# A nanobody against a DUF3846 domain-containing protein

The nanobody covers a mixed surface on its target, a DUF3846 domain-containing protein from Actinomycetes. Strands present acidic and nonpolar side chains, helices add hydrophobic patches, and one loop is rich in charges of both signs. Every structure and effect described here is computed, and no binding has been measured.

Target sequence: MVRGIVIPAAGEEPLEERDFAELEDYQSAVGGWIEAVDIPSIGVTVYVNEEGLLRQLSFNSRATFLWWHEVPEVRQKAMLVGDAVVVGLPDRRDESTDVPLDIADRFTKRADWRVEIRRLGDSEWYGDDTTYRDYFEALVWAMITVSRWEVVDAARITSANPNQDVTC

Starting nanobody: EVQLVESGGGLVQPGGSLRLSCAASGFNFEFSRMSWVRQAPGKGLEWVATIRPYTGATDYVDSVKGRFTISRDNAKKSLYLQMNSLRAEDTAVYYCAKVSHLGRLFRYRGQGTLVTVSS

A model of the two together, with the target as the first chain:
Amino acid sequence: MVRGIVIPAAGEEPLEERDFAELEDYQSAVGGWIEAVDIPSIGVTVYVNEEGLLRQLSFNSRATFLWWHEVPEVRQKAMLVGDAVVVGLPDRRDESTDVPLDIADRFTKRADWRVEIRRLGDSEWYGDDTTYRDYFEALVWAMITVSRWEVVDAARITSANPNQDVTC
Amino acid sequence: EVQLVESGGGLVQPGGSLRLSCAASGFNFEFSRMSWVRQAPGKGLEWVATIRPYTGATDYVDSVKGRFTISRDNAKKSLYLQMNSLRAEDTAVYYCAKVSHLGRLFRYRGQGTLVTVSS
């Protein structure tokens, strides 16, 4: 039994925590055979329908921008379509693991998130007092900003607490 | 369409070396976990080695650790297996596999390349 999160392609549908016991559970969630996309920086693997592009499944902005944010090398080079399943990276025997608790909390629980941007050739991060309660709301805004302006080369999403550890 | 084509197999004496190659196409090779698996005559599939995307981190079945090296060239969309100090028990058909399934379920694999280790 592996604890995971479903990220529906329809942006208005909430993320769903779900347990996965066998291959058929993953296949049911994505609507077909699965394809693995690893995101090591946050310790997860994302499963999507391997024929999603062929079947013209809907763009999954939350899953895609999560991937682009965490693995900048793939930004604008590939996309994720259809419903997505997030679990932990596989263990040494290639068996699925639980989604990390801190990642599940980040994705599903309300918090105050800030978006900061960095300009090309600049070492400083710029942002305002705007906060977002949903991590994916902040993430989508961050990735749209990076893609809209050529001078913006990076974005980061930080917890809006009195301790600004990510800025020290 | 996923295509995987293995090559480089052959007959070699114990203690010898071989380098296997796999040409990949039809998927985002650079973003995929890739594995070598093998099947000895009359046996099931055995996982041999995996190389992860981005970092290139590797893992091996204990019986080949220290003797085999998995590597990848993302520009050429190619996967390699350098096999040194070959033993009779390494005799098998070796398959290049795209890791897109849970555990060690290898739905996408090539036609295989035969490695025979014999005196």

Numbering is sequential along each chain and follows no antibody scheme. Each design makes one mutation in the template, the best nanobody so far.

## Helical and loop contacts

F31W enlarges Phe31 in the binder's CDR1, which rests against target Trp67, Val74 and Ala78. Predicted binding is about the same, so the starting design remains the template. Tryptophan keeps the first two partners but not Ala78, suggesting that the larger ring adds nothing useful.

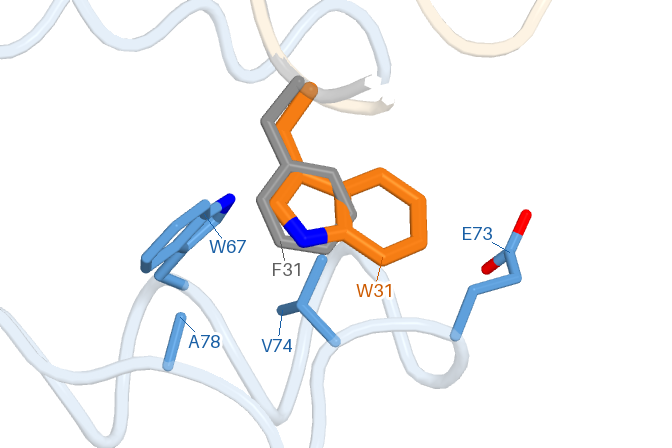
F31W beside target Trp67, Val74 and Ala78, with the old side chain gray, the new one orange and target residues blue. The close-ups each come from a single predicted structure, whose polar contacts are dashed; the text goes by what most predictions agree on, which may be fewer bonds.

G103R adds a side chain to CDR3's Gly103, whose backbone hydrogen-bonds to that of target Asp94. The mutation is predicted to leave binding essentially unchanged and is not kept. Arginine loses the bond and only grazes target Asp94 and Glu95, although attraction to these acids may compensate.

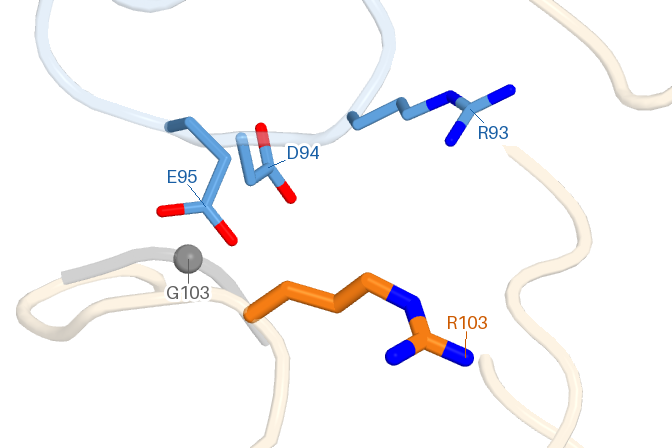
G103R beside target Arg93, Asp94 and Glu95.

## The strands and their surroundings

R52W replaces Arg52 of CDR2, which has no consistent partner on the target. It is predicted to strengthen binding greatly, and this design becomes the template. Tryptophan lies against target Asp38. Elsewhere, the backbone of binder Tyr60 gains a hydrogen bond to target Arg92, and binder His101 meets target Ile34. The broad, rigid ring probably fills space that the flexible arginine leaves open.

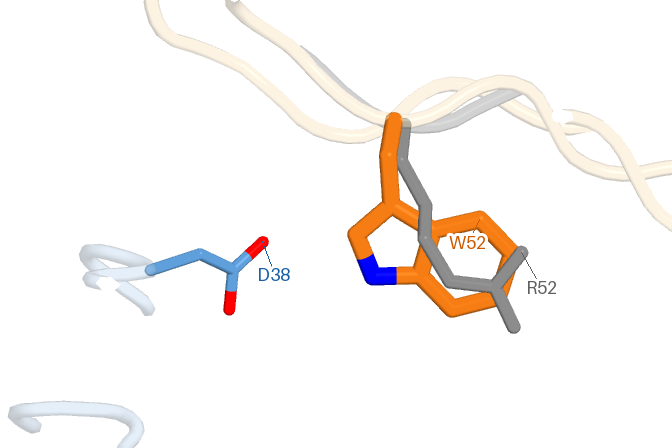
R52W beside target Asp38.

S100Y puts an aromatic ring on CDR3's Ser100, which only brushes target Ile34, Glu35, Ala36 and Tyr47. The prediction is weaker binding, so serine stays. Tyrosine contacts target Ile34, but binder His101 loses target Trp33, as though the added bulk displaces its neighbour.

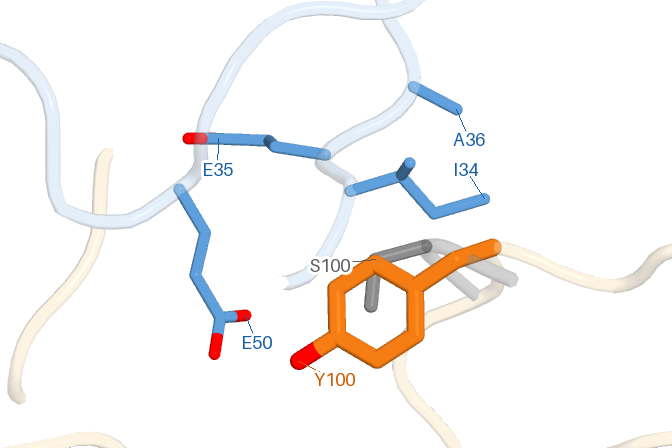
S100Y with target Ile34, Glu35, Ala36 and Glu50.

Further along CDR3, L102W enlarges Leu102, which nestles among target Leu23, Tyr26, Ile34 and Tyr47. This is predicted to weaken binding and is set aside. Tryptophan trades the target's strand residues Ile34 and Tyr47 for Ala21 and Glu22, and binder His101 also loses Ile34. The ring seems too large for this hydrophobic patch.

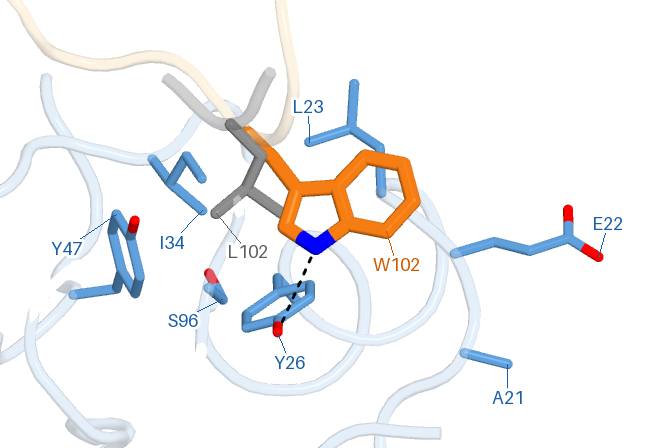
L102W among target Ala21, Glu22, Leu23, Tyr26, Ile34 and Tyr47.

R107F changes CDR3's Arg107, which lies against target Trp33 and forms a salt bridge with target Glu50. Binding is predicted to weaken sharply, and arginine is retained. The variant cannot be placed reliably on the target, so its contacts are unknown. Loss of the charge pair is a plausible cause.

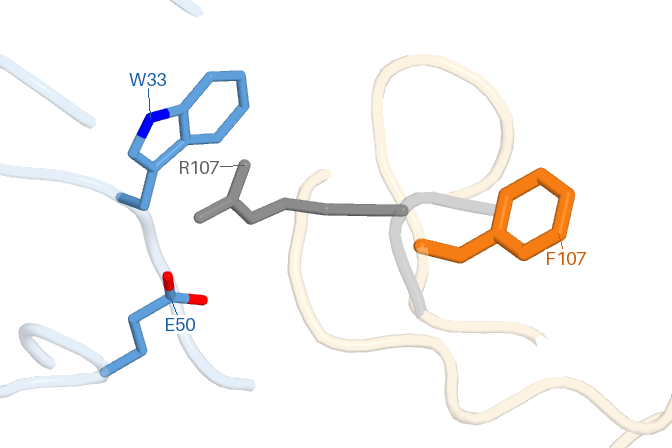
R107F overlaid on the template's pose, beside target Trp33 and Glu50.

S100M gives binder Ser100, with its faint contacts around target Ile34 to Ala36, a long, flexible side chain. It is predicted to weaken binding, leaving the template unchanged. Like tyrosine, methionine reaches target Ile34 while binder His101 loses target Trp33. Binder Leu102 also loses Ile34, so even flexible bulk appears to crowd the loop.

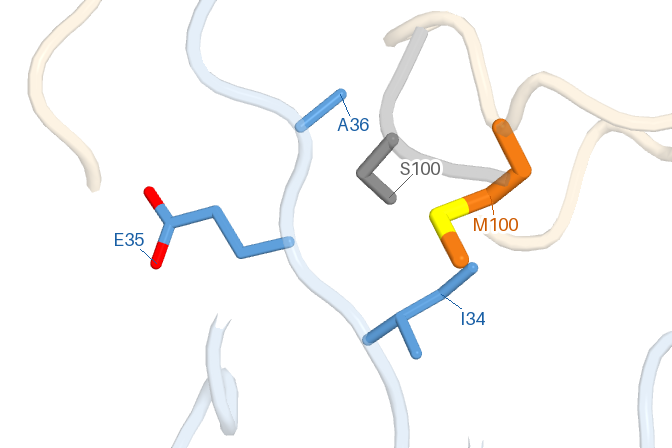
S100M beside target Ile34, Glu35 and Ala36.

L102P substitutes proline for binder Leu102 amid target Leu23, Tyr26, Ile34 and Tyr47. Predicted binding strengthens, making R52W/L102P the template. Proline keeps the same partners. Binder Arg104 gains a salt bridge to target Asp94, while binder Lys98 loses one to target Glu35. Because proline restricts the backbone, it may hold CDR3 in a shape that suits the site.

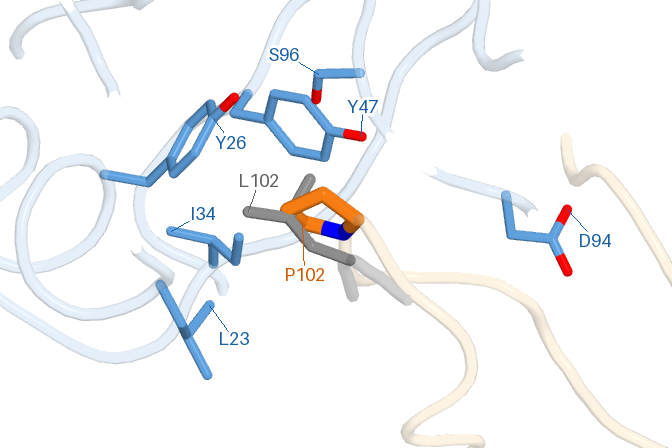
L102P among target Leu23, Tyr26, Ile34 and Tyr47.

## The helical patch and the charged loop

Y54R alters CDR2's Tyr54, which touches target Pro40 and Val71 and hydrogen-bonds to target Trp67 and the Asp38 backbone. The mutation is predicted to weaken binding severely and is dropped. No dependable arrangement of the complex emerges. Arginine probably cannot reproduce tyrosine's combination of a flat nonpolar face and a precisely placed hydroxyl.

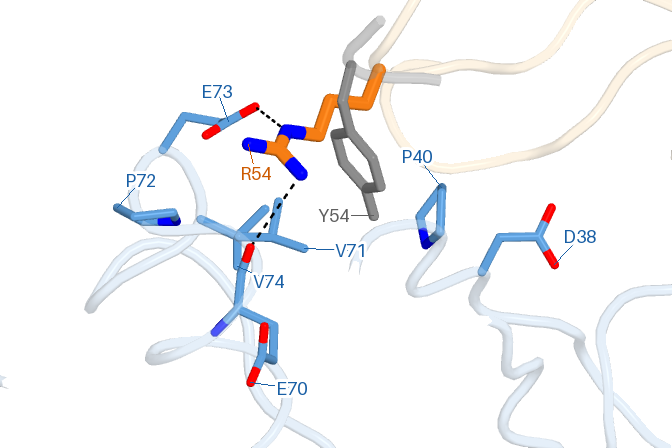
Y54R with target Asp38, Pro40 and Val71.

R104E reverses the charge of CDR3's Arg104, which hydrogen-bonds to the backbone of target Arg92, leans on Arg93 and pairs with Asp94. Weaker binding is predicted, so the template stands. Glutamate leaves that loop for target Leu23, and neighbouring CDR3 contacts rearrange. Repulsion from target Asp94 is a likely reason.

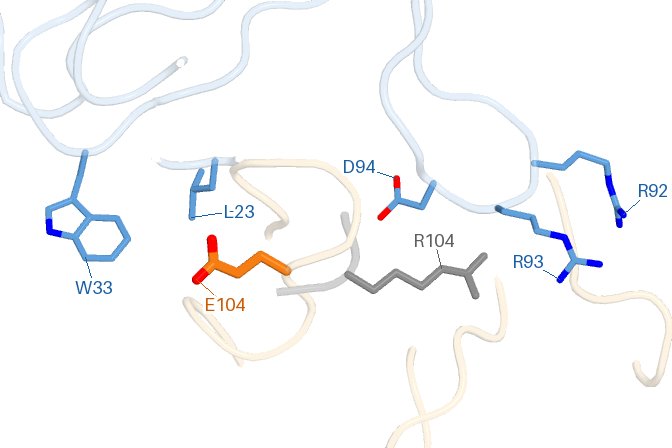
R104E with target Leu23, Arg92, Arg93 and Asp94.

D59I puts a nonpolar side chain in place of CDR2's Asp59, the salt-bridge partner of target Arg92. It is predicted to weaken binding greatly and is not carried forward. Isoleucine touches target Arg92 and Asp94, but the bridge is gone, as are the hydrogen bonds from binder Tyr54 and Gly103 to the target's backbone. The charge pair may therefore help position the wider interface.

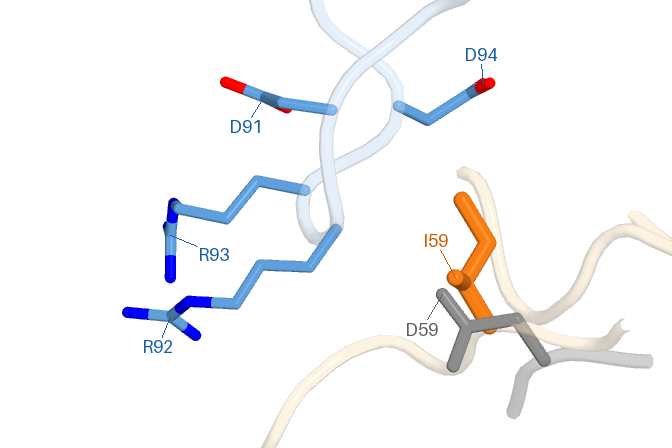
D59I beside the target loop from Asp91 to Asp94.

## CDR3 along the strands

S100N offers an amide in place of the hydroxyl of binder Ser100, which skims target Ile34, Glu35, Ala36 and Tyr47. This is predicted to strengthen binding, and R52W/S100N/L102P becomes the template. Asparagine hydrogen-bonds to target Glu50 and the Ile34 backbone, rests on Glu35, and pairs its own backbone with that of Ala36. Binder Lys98 regains its bridge to target Glu35. A compact polar group apparently satisfies partners that tyrosine and methionine do not.

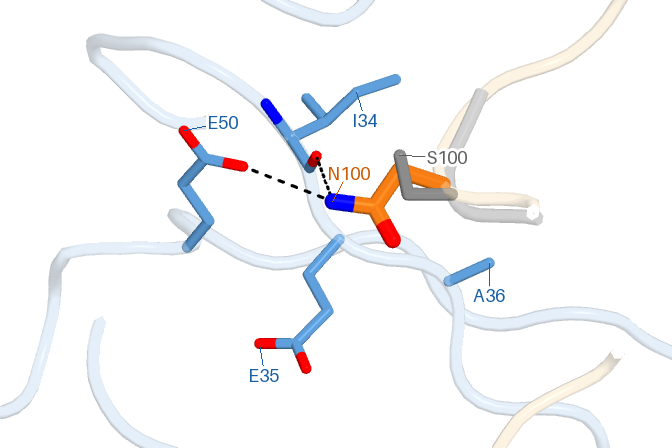
S100N with target Ile34, Glu35, Ala36 and Glu50.

N100W exchanges binder Asn100, bonded to target Ile34, Ala36 and Glu50, for the largest side chain. Predicted binding weakens greatly, and asparagine stays. Tryptophan contacts target Leu23, Trp33 and Ile34 but makes none of those bonds. Nonpolar contact seems a poor substitute for them.

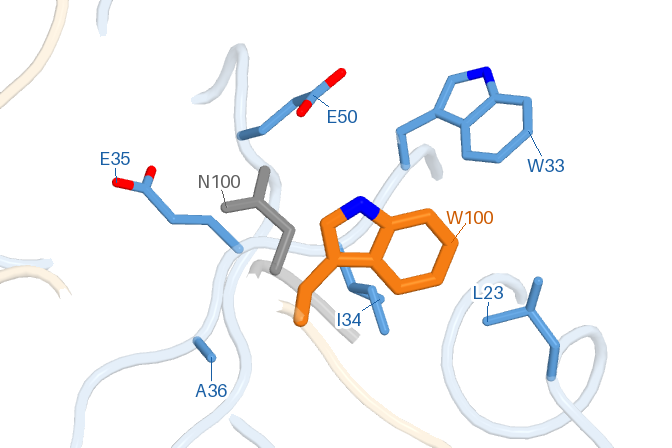
N100W with target Leu23, Trp33, Ile34 and Glu50.

N100P places proline where binder Asn100 pairs with the backbone of target Ala36. The design is predicted to bind far more weakly and is discarded. Only a glancing contact with target Ile34 remains. Proline has neither a backbone NH nor a polar side chain, which probably explains the lost bonds.

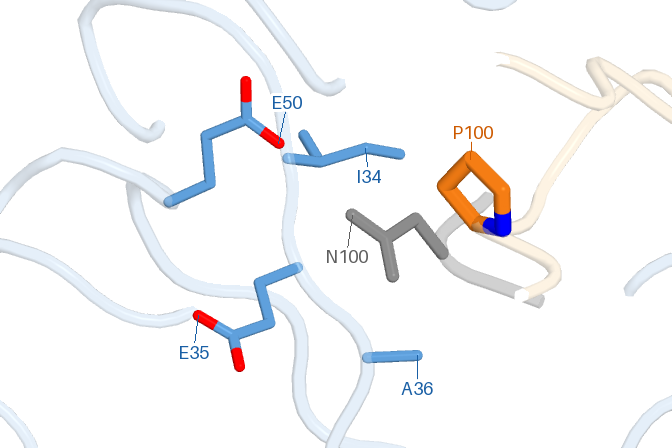
N100P beside target Ile34, Glu35, Ala36 and Glu50.

N100K brings a positive charge to binder Asn100, which contacts the target acids Glu35 and Glu50. A large weakening of binding is predicted, so the template holds. Lysine does form a salt bridge with Glu50, but the bonds to the strand backbone vanish, and binder Lys98 and Arg104 lose contacts. Matching the charge appears to matter less here than matching the hydrogen-bond geometry.

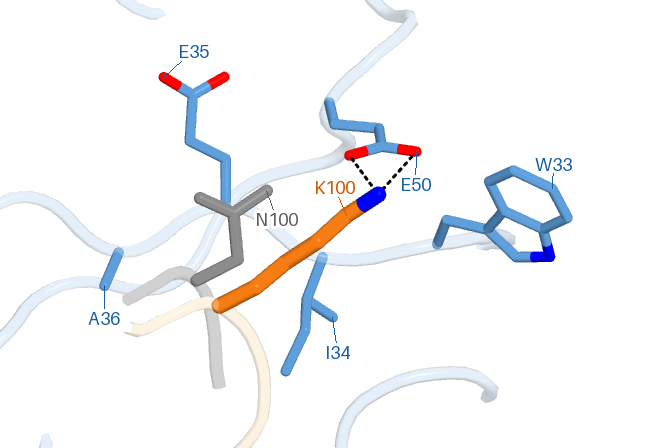
N100K with target Ile34, Glu35, Ala36 and Glu50.

P102L restores leucine at binder Pro102, which in this template touches target Tyr26 and Tyr47. The reversal is predicted to weaken binding greatly, and proline is kept. Leucine additionally reaches target Leu23 and Ile34, yet binder His101 loses Ile34 and binder Arg104 loses its bridge to target Asp94. This again suggests that proline's value lies in shaping the loop.

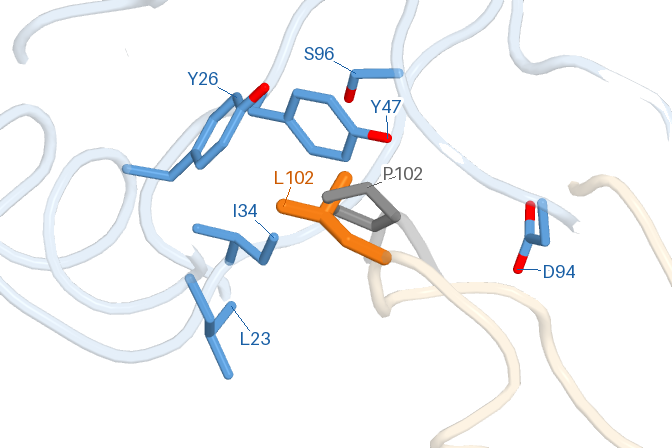
P102L among target Leu23, Tyr26, Ile34, Tyr47 and Asp94.

## The whole interface

The best design of the series is R52W/S100N/L102P. Its interface is modelled with confidence, and it is predicted to bind far more strongly than the start.

Final nanobody: EVQLVESGGGLVQPGGSLRLSCAASGFNFEFSRMSWVRQAPGKGLEWVATIWPYTGATDYVDSVKGRFTISRDNAKKSLYLQMNSLRAEDTAVYYCAKVNHPGRLFRYRGQGTLVTVSS

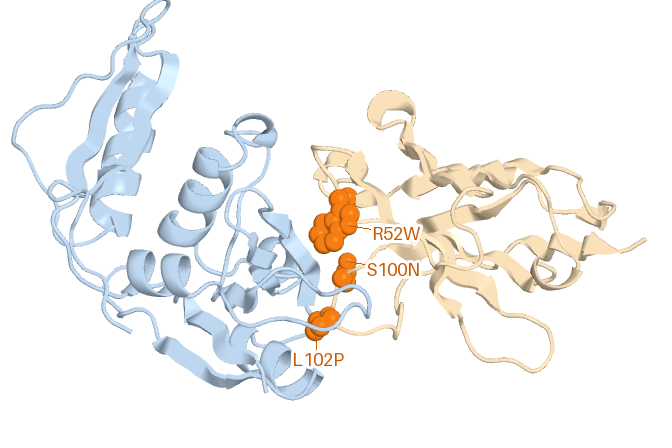
The final complex, with the target pale blue, the binder pale orange and the R52W/S100N/L102P side chains as orange spheres.

In the binder's CDR2, the predictions favor aromatic residues: tryptophan at 52 against target Asp38, Leu89 and Pro90, and tyrosine at 54 for both packing and hydrogen bonds. In CDR3, they favor a compact amide at 100 to bond with the target's strand, and proline at 102 against target Tyr26 and Tyr47. They also favor complementary charges, pairing binder Asp59 with target Arg92, binder Arg104 with target Asp94, and binder Arg107 with target Glu50.

The larger side chains tried at binder positions 31 and 103 bring no predicted gain. The changes to avoid, by these predictions, are long or bulky residues or proline at 100, leucine or tryptophan at 102, arginine at 54, and removing or reversing the charges at 59, 104 and 107.